# Mutating an antibody Fv against Cmr5

The target is the bacterial CRISPR type III-B/RAMP module-associated protein Cmr5.

Target sequence (residues written without a prefix): MPTTSLDQQRAAYAWQCVQGCSGDYTNLAKAAPALIMNNGLMQALAFYQSKSKPHHLALNKHLREWLKTRFPKQFAGGNYAEVMQGLFGCEDPHFYPQATDETLALLRWIRQFAAANS

Starting Fv (heavy chain H: and light chain L:, each numbered sequentially): VH: QVQLKQSGPGLVQPGGSLSITCTVSGFSLTDYFVHWVRQSPGKGLEWLGVIYDTGSTNYNTPFTSRLSINKDNSKSQVFFKMNSLQSNDTAIYYCARDPYLPLKDKQYWGQGTLVTVSA VL: DIQMTQSPVILSVSPGERVSFSCRASQSVMFFVHWYQQRTNGSPRLLIKYASVLESGIPSRFSGSGSGTDFTLSINSVESEDIADYYCQQILSNPRTFGAGTKLELK

Predicted starting complex, target first:
């Protein structure tokens, strides 16, 4: 058995993300998969950035930092501008679907752990 | 480079209060959690509580009535206060930084503060 | 609270031997277990995170395994600098409880 699977890595990170989280964060995380599936990953990140409430910024940061960790060569860094530029400017047509699927996989853990923690 | 420096050792009379300041450098308290753990001959290593990046806290149940953890993000300081100490509270008290990115960040510990409770 | 039971209390080994430390949780903690080393007069040092992930800067002779309730820390070839106390901690549930420790000695 490998020492850690990718899904275990998602779970460890998600557990850390939800520690001390608010009910507003939990509700936002519940809605996030639908927003991403219906509007796209970039539009979801842009929406959270524009709202500026602490829980929007927290979830945005949690998703961006995971994307940088998972795809380190696709992003110059983990801040909002760097992640958006990597998503927008990627030449590999498989990358954006992969990044979207990865974000949804992480959100499955974030949602479960945030609900259990509230 | 990441450091957690704790205020020096304490001698506390029974019924007294303990205050420890954990001064951090090399990271921001708005990005990381700080945990408090003590180590005693009778109980070994014992988790006491945590202050989250947001400033909210979670305390180990036996300590909720007498433990208070606060921080000042601008001064990079975490404040640990415990009231009503008794002899079985004699221990080395540690602050420790939890990793924010579990796969990339390291855990760091303060040097410890020896607290002795005696008449 | 979840109890973490470590065994044995003391391990005595010769340099170069393989050694294993046992930790058992009173209920499932999935893979949410950390392992620590503590040398005389030192603070605890994280060795293994999430049951099996080697912390940055820790020698590759250390490894961890297990899930659920049974966890093992291993050193595949003990060196003199490994003389220390070793602790497990579950981190799934607050309070984040520790085991009582296993002391590693050289013969």
């Amino acid at each position: 058995m490998p020492t850690t699977s990718l899904d275990q890595q998602r779970a460890a990170y998600a557990w850390q993300c939800v520690q001390g989280c608010s009910g507003d964060y939990t509700n936002l995380a519940k809605a996030a998969p639908a927003l991403i599936m219906n509007n796209g990953l970039m539009q979801a990140l842009a929406f959270y950035q524009s709202k500026s409430k602490p829980h929007h910024l927290a979830l945005n940061k949690h998703l961006r930092e995971w994307l940088k960790t998972r795809f380190p060569k696709q992003f110059a860094g983990g801040n909002y501008a760097e992640v958006m530029q990597g998503l927008f400017g990627c030449e590999d047509p498989h990358f954006y679907p992969q990044a979207t699927d990865e974000t949804l996989a992480l959100l499955r853990w974030i949602r479960q752990f945030a609900a259990a923690n509230s | 480079q990441v450091q957690l420096k704790q205020s020096g050792p304490g001698l506390v009379q029974p019924g007294g209060s303990l205050s420890i300041t954990c001064t951090v450098s090399g990271f921001s308290l708005t990005d990381y959690f700080v945990h408090w753990v003590r180590q005693s001959p009778g109980k070994g290593l014992e988790w006491l509580g945590v202050i989250y990046d947001t400033g909210s806290t979670n305390y180990n149940t036996p300590f909720t009535s007498r433990l208070s953890i606060n921080k000042d993000n601008s001064k990079s300081q975490v404040f640990f206060k415990m009231n009503s100490l008794q002899s079985n509270d004699t221990a080395i008290y540690y602050c420790a930084r939890d990793p924010y990115l579990p796969l990339k960040d390291k855990q760091y510990w303060g040097q410890g503060t020896l607290v002795t409770v005696s008449a | 609270d979840i109890q973490m039971t470590q065994s044995p209390v003391i391990l005595s080994v010769s340099p170069g031997e393989r050694v294993s430390f046992s930790c058992r949780a009173s209920q499932s903690v999935m893979f949410f277990v950390h392992w620590y080393q503590q040398r005389t007069n030192g603070s605890p040092r994280l060795l293994i995170k999430y049951a099996s992930v080697l912390e940055s800067g820790i020698p590759s002779r250390f490894s961890g395994s297990g899930s659920g309730t049974d966890f093992t820390l291993s050193i595949n070839s003990v060196e003199s600098e490994d003389i220390a106390d070793y602790y497990c901690q579950q981190i799934l549930s607050n309070p984040r409880t520790f085991g009582a420790g296993t002391k590693l000695e050289l013969k």

All structures and outcomes here are computed predictions, and none has been tested by experiment.

1. What is the net effect on binding when the starting design is given the mutation H:P99->I? A net gain is predicted. Position 99 lies in CDR-H3, and both proline and isoleucine hydrogen-bond to the target's Q16 through their backbone. The difference appears next door, where H:Y100 now rests against Y13 and forms hydrogen bonds with Y13 and E65. Proline's ring restricts the backbone, so replacing it may let the loop settle better against the target's helices. This variant becomes the current lead.

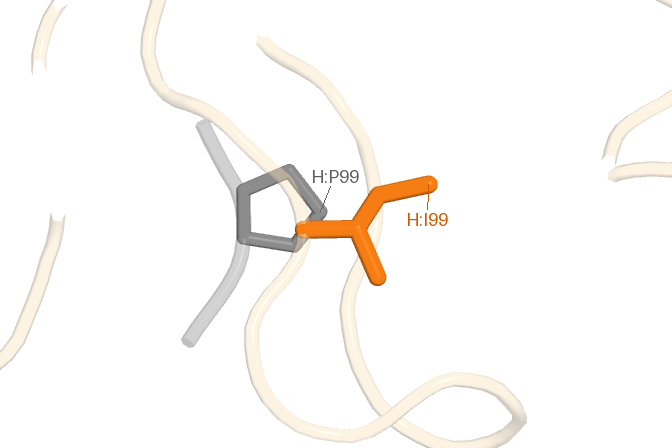
Close-up of H:P99->I with the old side chain in gray and the new one in orange; target residues, blue in these close-ups, are too distant to appear here. In every panel, a dashed line is a polar contact in that particular model; the discussion ignores those that don't recur across predictions.

2. Does H:L103->H weaken the interaction between the current lead and the target? No, the predicted interaction is essentially unaffected. The leucine, also in CDR-H3, lies against Q9 on a target helix, and histidine does the same. A polar ring serves about as well as an aliphatic side chain, which suggests that this contact is undemanding. The lead keeps its leucine.

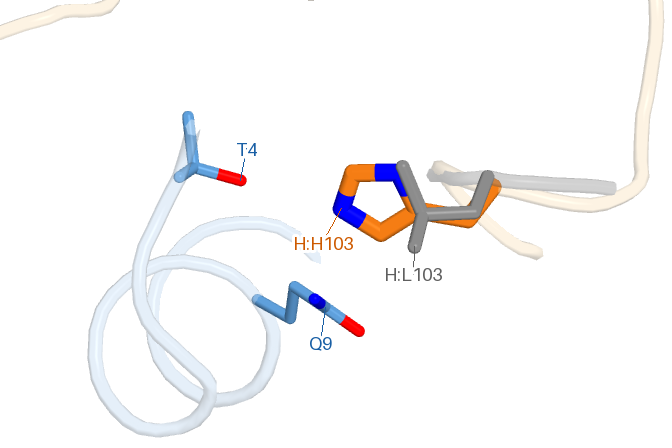
Close-up of H:L103->H with target residues T4 and Q9.

3. Does H:Y100->D make the Fv bind the target better? No, it is predicted to bind far worse. In the lead, this CDR-H3 tyrosine lies against Y13 and E65 and hydrogen-bonds to both. Aspartate gives up those contacts and places a negative charge close to the negative E65. Lost packing and charge repulsion probably both contribute, though this variant cannot separate them. The tyrosine stays.

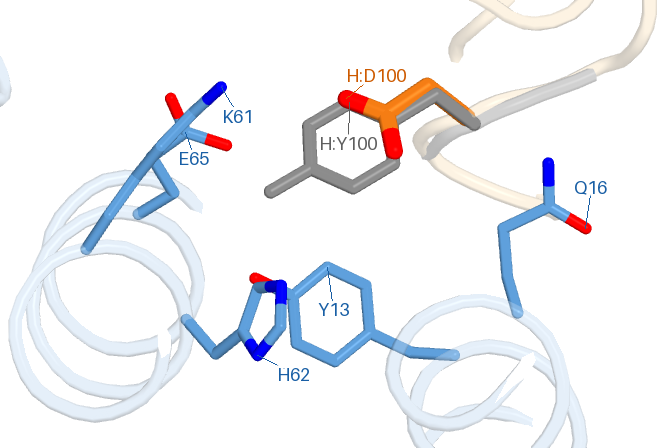
Close-up of H:Y100->D with target residues Y13, Q16, K61, H62 and E65.

4. How would you characterise the impact of H:Y100->R on the bound state? Its modelled stability is about the same. Arginine gives up the contacts with Y13, but lies along E65 and forms a salt bridge with it, at the price of sitting near the positive K61. Elsewhere, L:L92 gains a backbone hydrogen bond to W15, while L:V53 loses touch with T4. The gains and losses appear to cancel. Taken with the aspartate result, this suggests that position 100 needs a side chain with reach and a group that complements E65, but not necessarily an aromatic ring. The lead is unchanged.

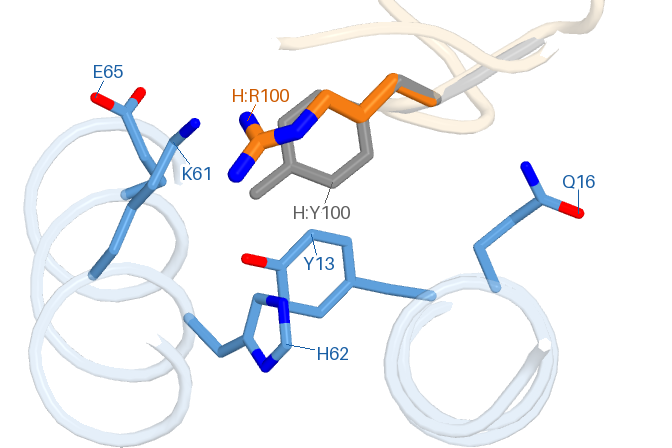
Close-up of H:Y100->R with target residues Y13, Q16, K61, H62 and E65.

5. What is the net effect on binding of introducing L:I91->L into the current lead? No net effect is predicted. This CDR-L3 residue hydrogen-bonds to W15 through its backbone, which leucine can do as well as isoleucine. The neighbouring L:L92 stops packing against W15, with no evident cost. Swapping one isomer for the other offers no advantage, and the isoleucine is retained.

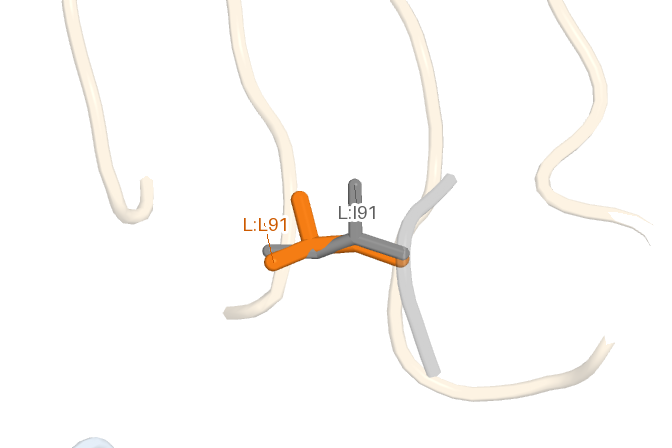
Close-up of L:I91->L, with no target residue near enough to be drawn.

6. Does L:L92->F weaken the interaction with the target? No, the computed interaction hardly changes. The leucine in CDR-L3 sits against W15, whereas phenylalanine only grazes it. An aromatic ring might seem a natural partner for tryptophan, but it helps only if the geometry brings the rings together, and here it apparently does not. The mutation is not carried forward.

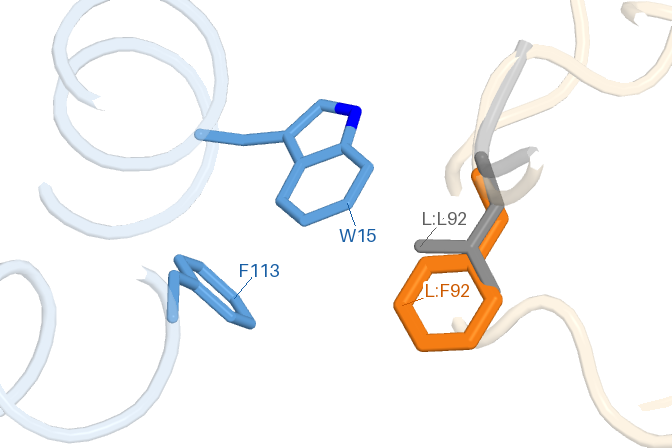
Close-up of L:L92->F with target residues W15 and F113.

7. Is binding any better with H:L103->N? No, predicted binding stays about the same. Asparagine trades the leucine's packing against Q9 for glancing contacts with Q9, W66 and T69, and L:L92 picks up a backbone hydrogen bond to W15. Since even a small polar residue is tolerated, the side chain at 103 probably contributes little. The lead stands.

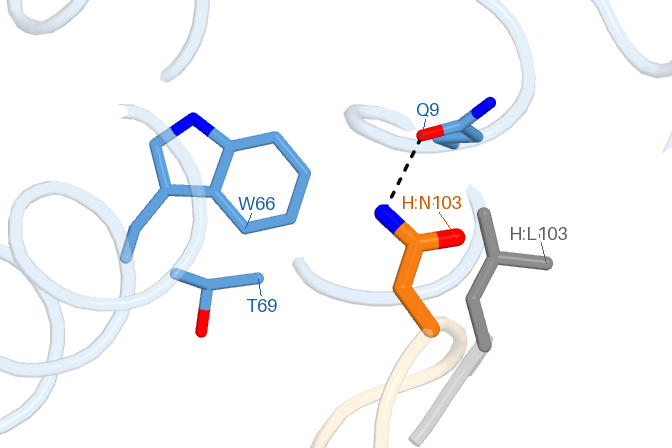
Close-up of H:L103->N with target residues Q9, W66 and T69.

8. How does H:I99->N affect the bound state? It is predicted to destabilise it. The backbone hydrogen bond to Q16 survives, and H:K104 gains contact with T69. However, H:Y100 loses its packing against Y13 and its hydrogen bonds to Y13 and E65, the same contacts that arrived with isoleucine. Removing proline is therefore unlikely to be the whole explanation for variant 1. Isoleucine's branched, hydrophobic side chain may support a loop shape that neither proline nor asparagine favors. It remains in the lead.

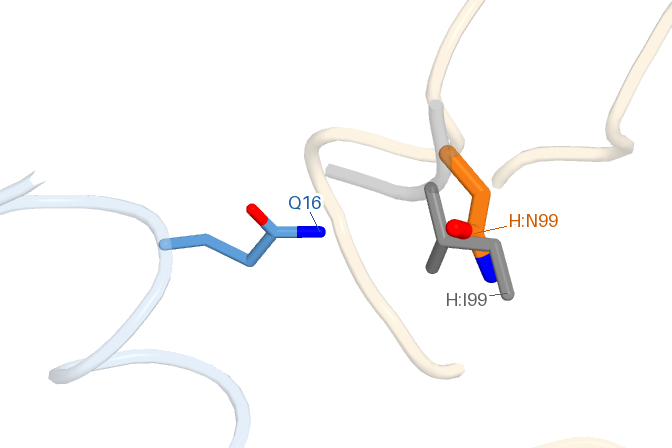
Close-up of H:I99->N with target residue Q16.

9. What is the net effect on binding when the current lead is altered to give the L:L92->I variant? The prediction shows no net effect. Like phenylalanine, isoleucine makes only marginal contact with W15, where leucine rests against it. Both replacements loosen this contact without a penalty, so close side-chain packing at 92 seems dispensable. The lead keeps its leucine.

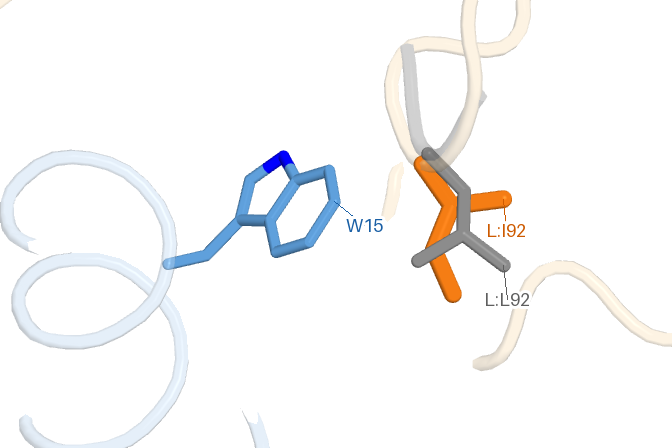
Close-up of L:L92->I with target residue W15.

10. Does L:Y50->L weaken the interaction between the Fv and the target? Yes, the modelled interaction is weaker. The tyrosine in CDR-L2 lies against A12, but so does the leucine, so the contacts alone do not explain the loss. One possibility is that a broad, flat ring covers the helix surface around a small alanine better than a branched side chain can. The tyrosine is kept.

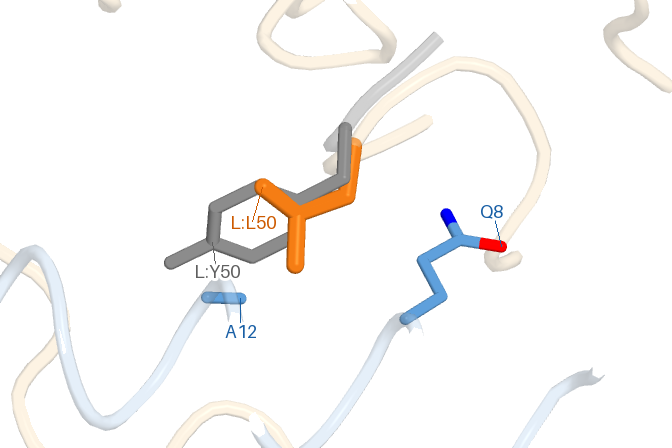
Close-up of L:Y50->L with target residues Q8 and A12.

11. Does H:Y52->S improve binding? No, this variant is expected to bind much worse. The CDR-H2 tyrosine lies against Q19 and G20, in a loop of the target. Glycine has no side chain, so a ring can come close to the backbone there. Serine keeps a hydroxyl but makes no lasting contact with the target, probably because it is too short. The backbone hydrogen bond from H:I99 to Q16 also disappears, suggesting that the disturbance spreads to CDR-H3. The lead is unchanged.

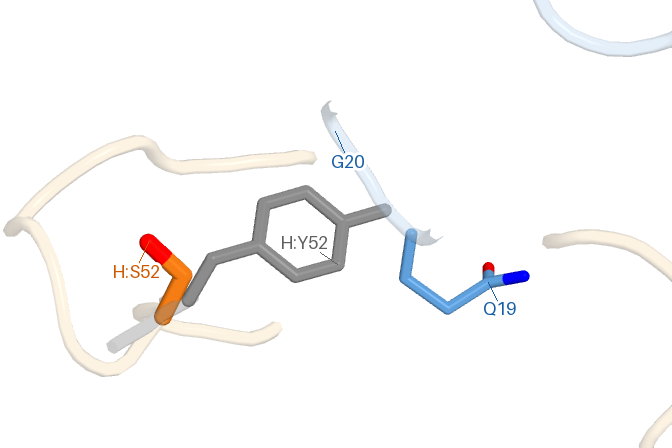
Close-up of H:Y52->S with target residues Q19 and G20.

12. What impact does H:L103->F have on the bound state? In the prediction, its stability is essentially unaltered. Phenylalanine keeps the contact with Q9 and extends to A12. H:Y100 also comes to lie against K61, while L:V53 loses its contact with T4. Leucine, histidine, asparagine and phenylalanine all fare alike at 103, so touching more of the target from here does not seem to pay. Leucine stays.

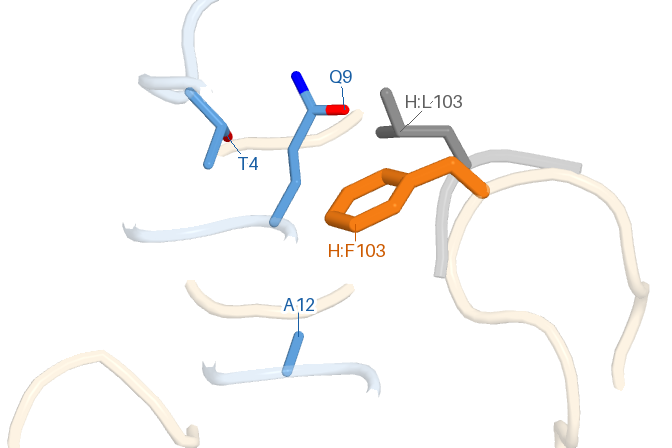
Close-up of H:L103->F with target residues T4, Q9 and A12.

13. What is the net effect on binding of adding H:F33->H to the current lead? A net gain is predicted. The phenylalanine in CDR-H1 lies against Q16 and Q19, but has no group that can hydrogen-bond to them. Histidine keeps a flat ring and forms a hydrogen bond to the backbone of Q16. Nearby, H:T30 gains a backbone hydrogen bond to K61, and H:T54 settles against G20 and hydrogen-bonds to its backbone. In exchange, H:Y100 loses its hydrogen bond to Y13 and its contacts with E65, so those are evidently not indispensable. The likely explanation is that a polar ring suits this polar patch and lets CDR-H1 and CDR-H2 seat better. This variant becomes the current lead.

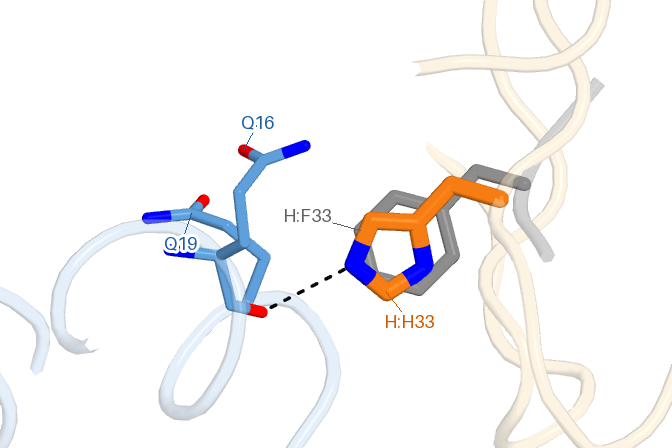
Close-up of H:F33->H with target residues Q16 and Q19.

14. Does H:Y52->D weaken the interaction with the target? Yes, the predicted interaction is far weaker. Aspartate only brushes Q19 and G20, where tyrosine lies against them. H:T54 loses its hold on G20, and H:Y100 loses a hydrogen bond to the backbone of Q16. The light chain gains contacts (L:M30 with W109, L:F32 with F113, and the L:I91 backbone with W15), but they do not compensate. Neutral serine and charged aspartate both do badly, which points to the missing ring as the shared cause. The tyrosine stays.

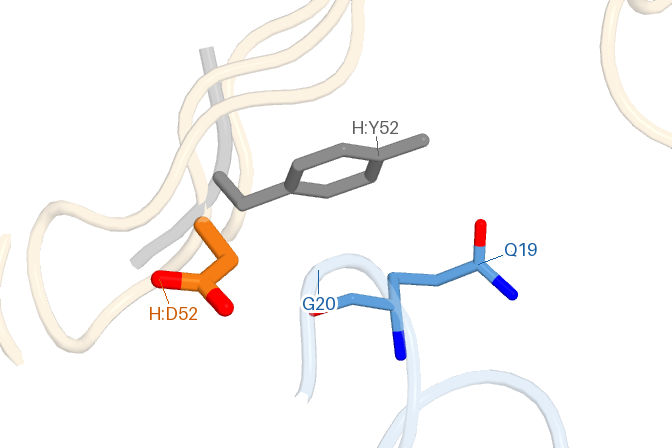
Close-up of H:Y52->D with target residues Q19 and G20.

The best design overall is variant 13, which carries H:P99->I and H:F33->H. It is predicted to bind far better than the starting design, and its interface is modelled with confidence.

Final sequence: VH: QVQLKQSGPGLVQPGGSLSITCTVSGFSLTDYHVHWVRQSPGKGLEWLGVIYDTGSTNYNTPFTSRLSINKDNSKSQVFFKMNSLQSNDTAIYYCARDIYLPLKDKQYWGQGTLVTVSA VL: DIQMTQSPVILSVSPGERVSFSCRASQSVMFFVHWYQQRTNGSPRLLIKYASVLESGIPSRFSGSGSGTDFTLSINSVESEDIADYYCQQILSNPRTFGAGTKLELK

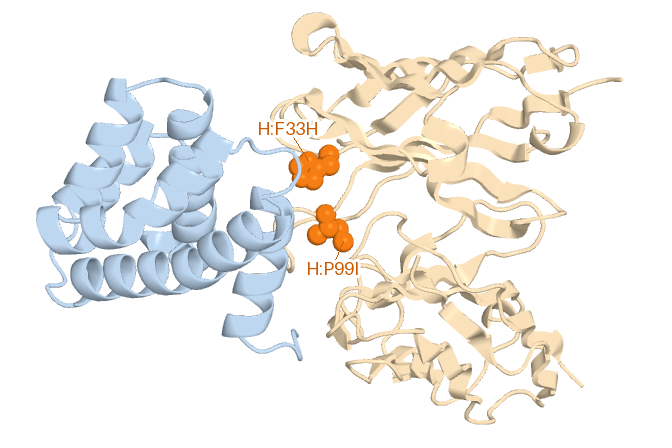
The whole final complex, with the target in pale blue, the Fv in pale orange and the side chains that differ from the start as orange spheres.

What does Cmr5 want from a binder? The predictions favor covering the helical stretch from Q8 to C17 and the loop at Q19 and G20, with further contacts between K61 and T69. Q16 is the polar hub, hydrogen-bonded by H:H33, H:D98, H:I99, H:Y100 and L:R96. H:D31 forms a salt bridge with K61, while H:L101, H:P102, L:F31 and L:F32 supply nonpolar packing against the helices. Of these, only heavy-chain positions 33, 99 and 100 were varied, so the others' roles rest on the modelled structure alone.

Among the side chains tried, the predictions favor tyrosine at H:52 against Q19 and G20, tyrosine at L:50 over A12, a hydrogen-bonding ring at H:33 and a branched hydrophobic residue at H:99. Position H:100 suits a long side chain able to hydrogen-bond, with arginine matching tyrosine before H:H33 was introduced. H:103 tolerates varied chemistry, and L:91 and L:92 accept the hydrophobic swaps tried, all without predicted gain. The changes to avoid are a short polar residue at H:52, a negative charge at H:100 beside E65, leucine at L:50, and asparagine or a return to proline at H:99.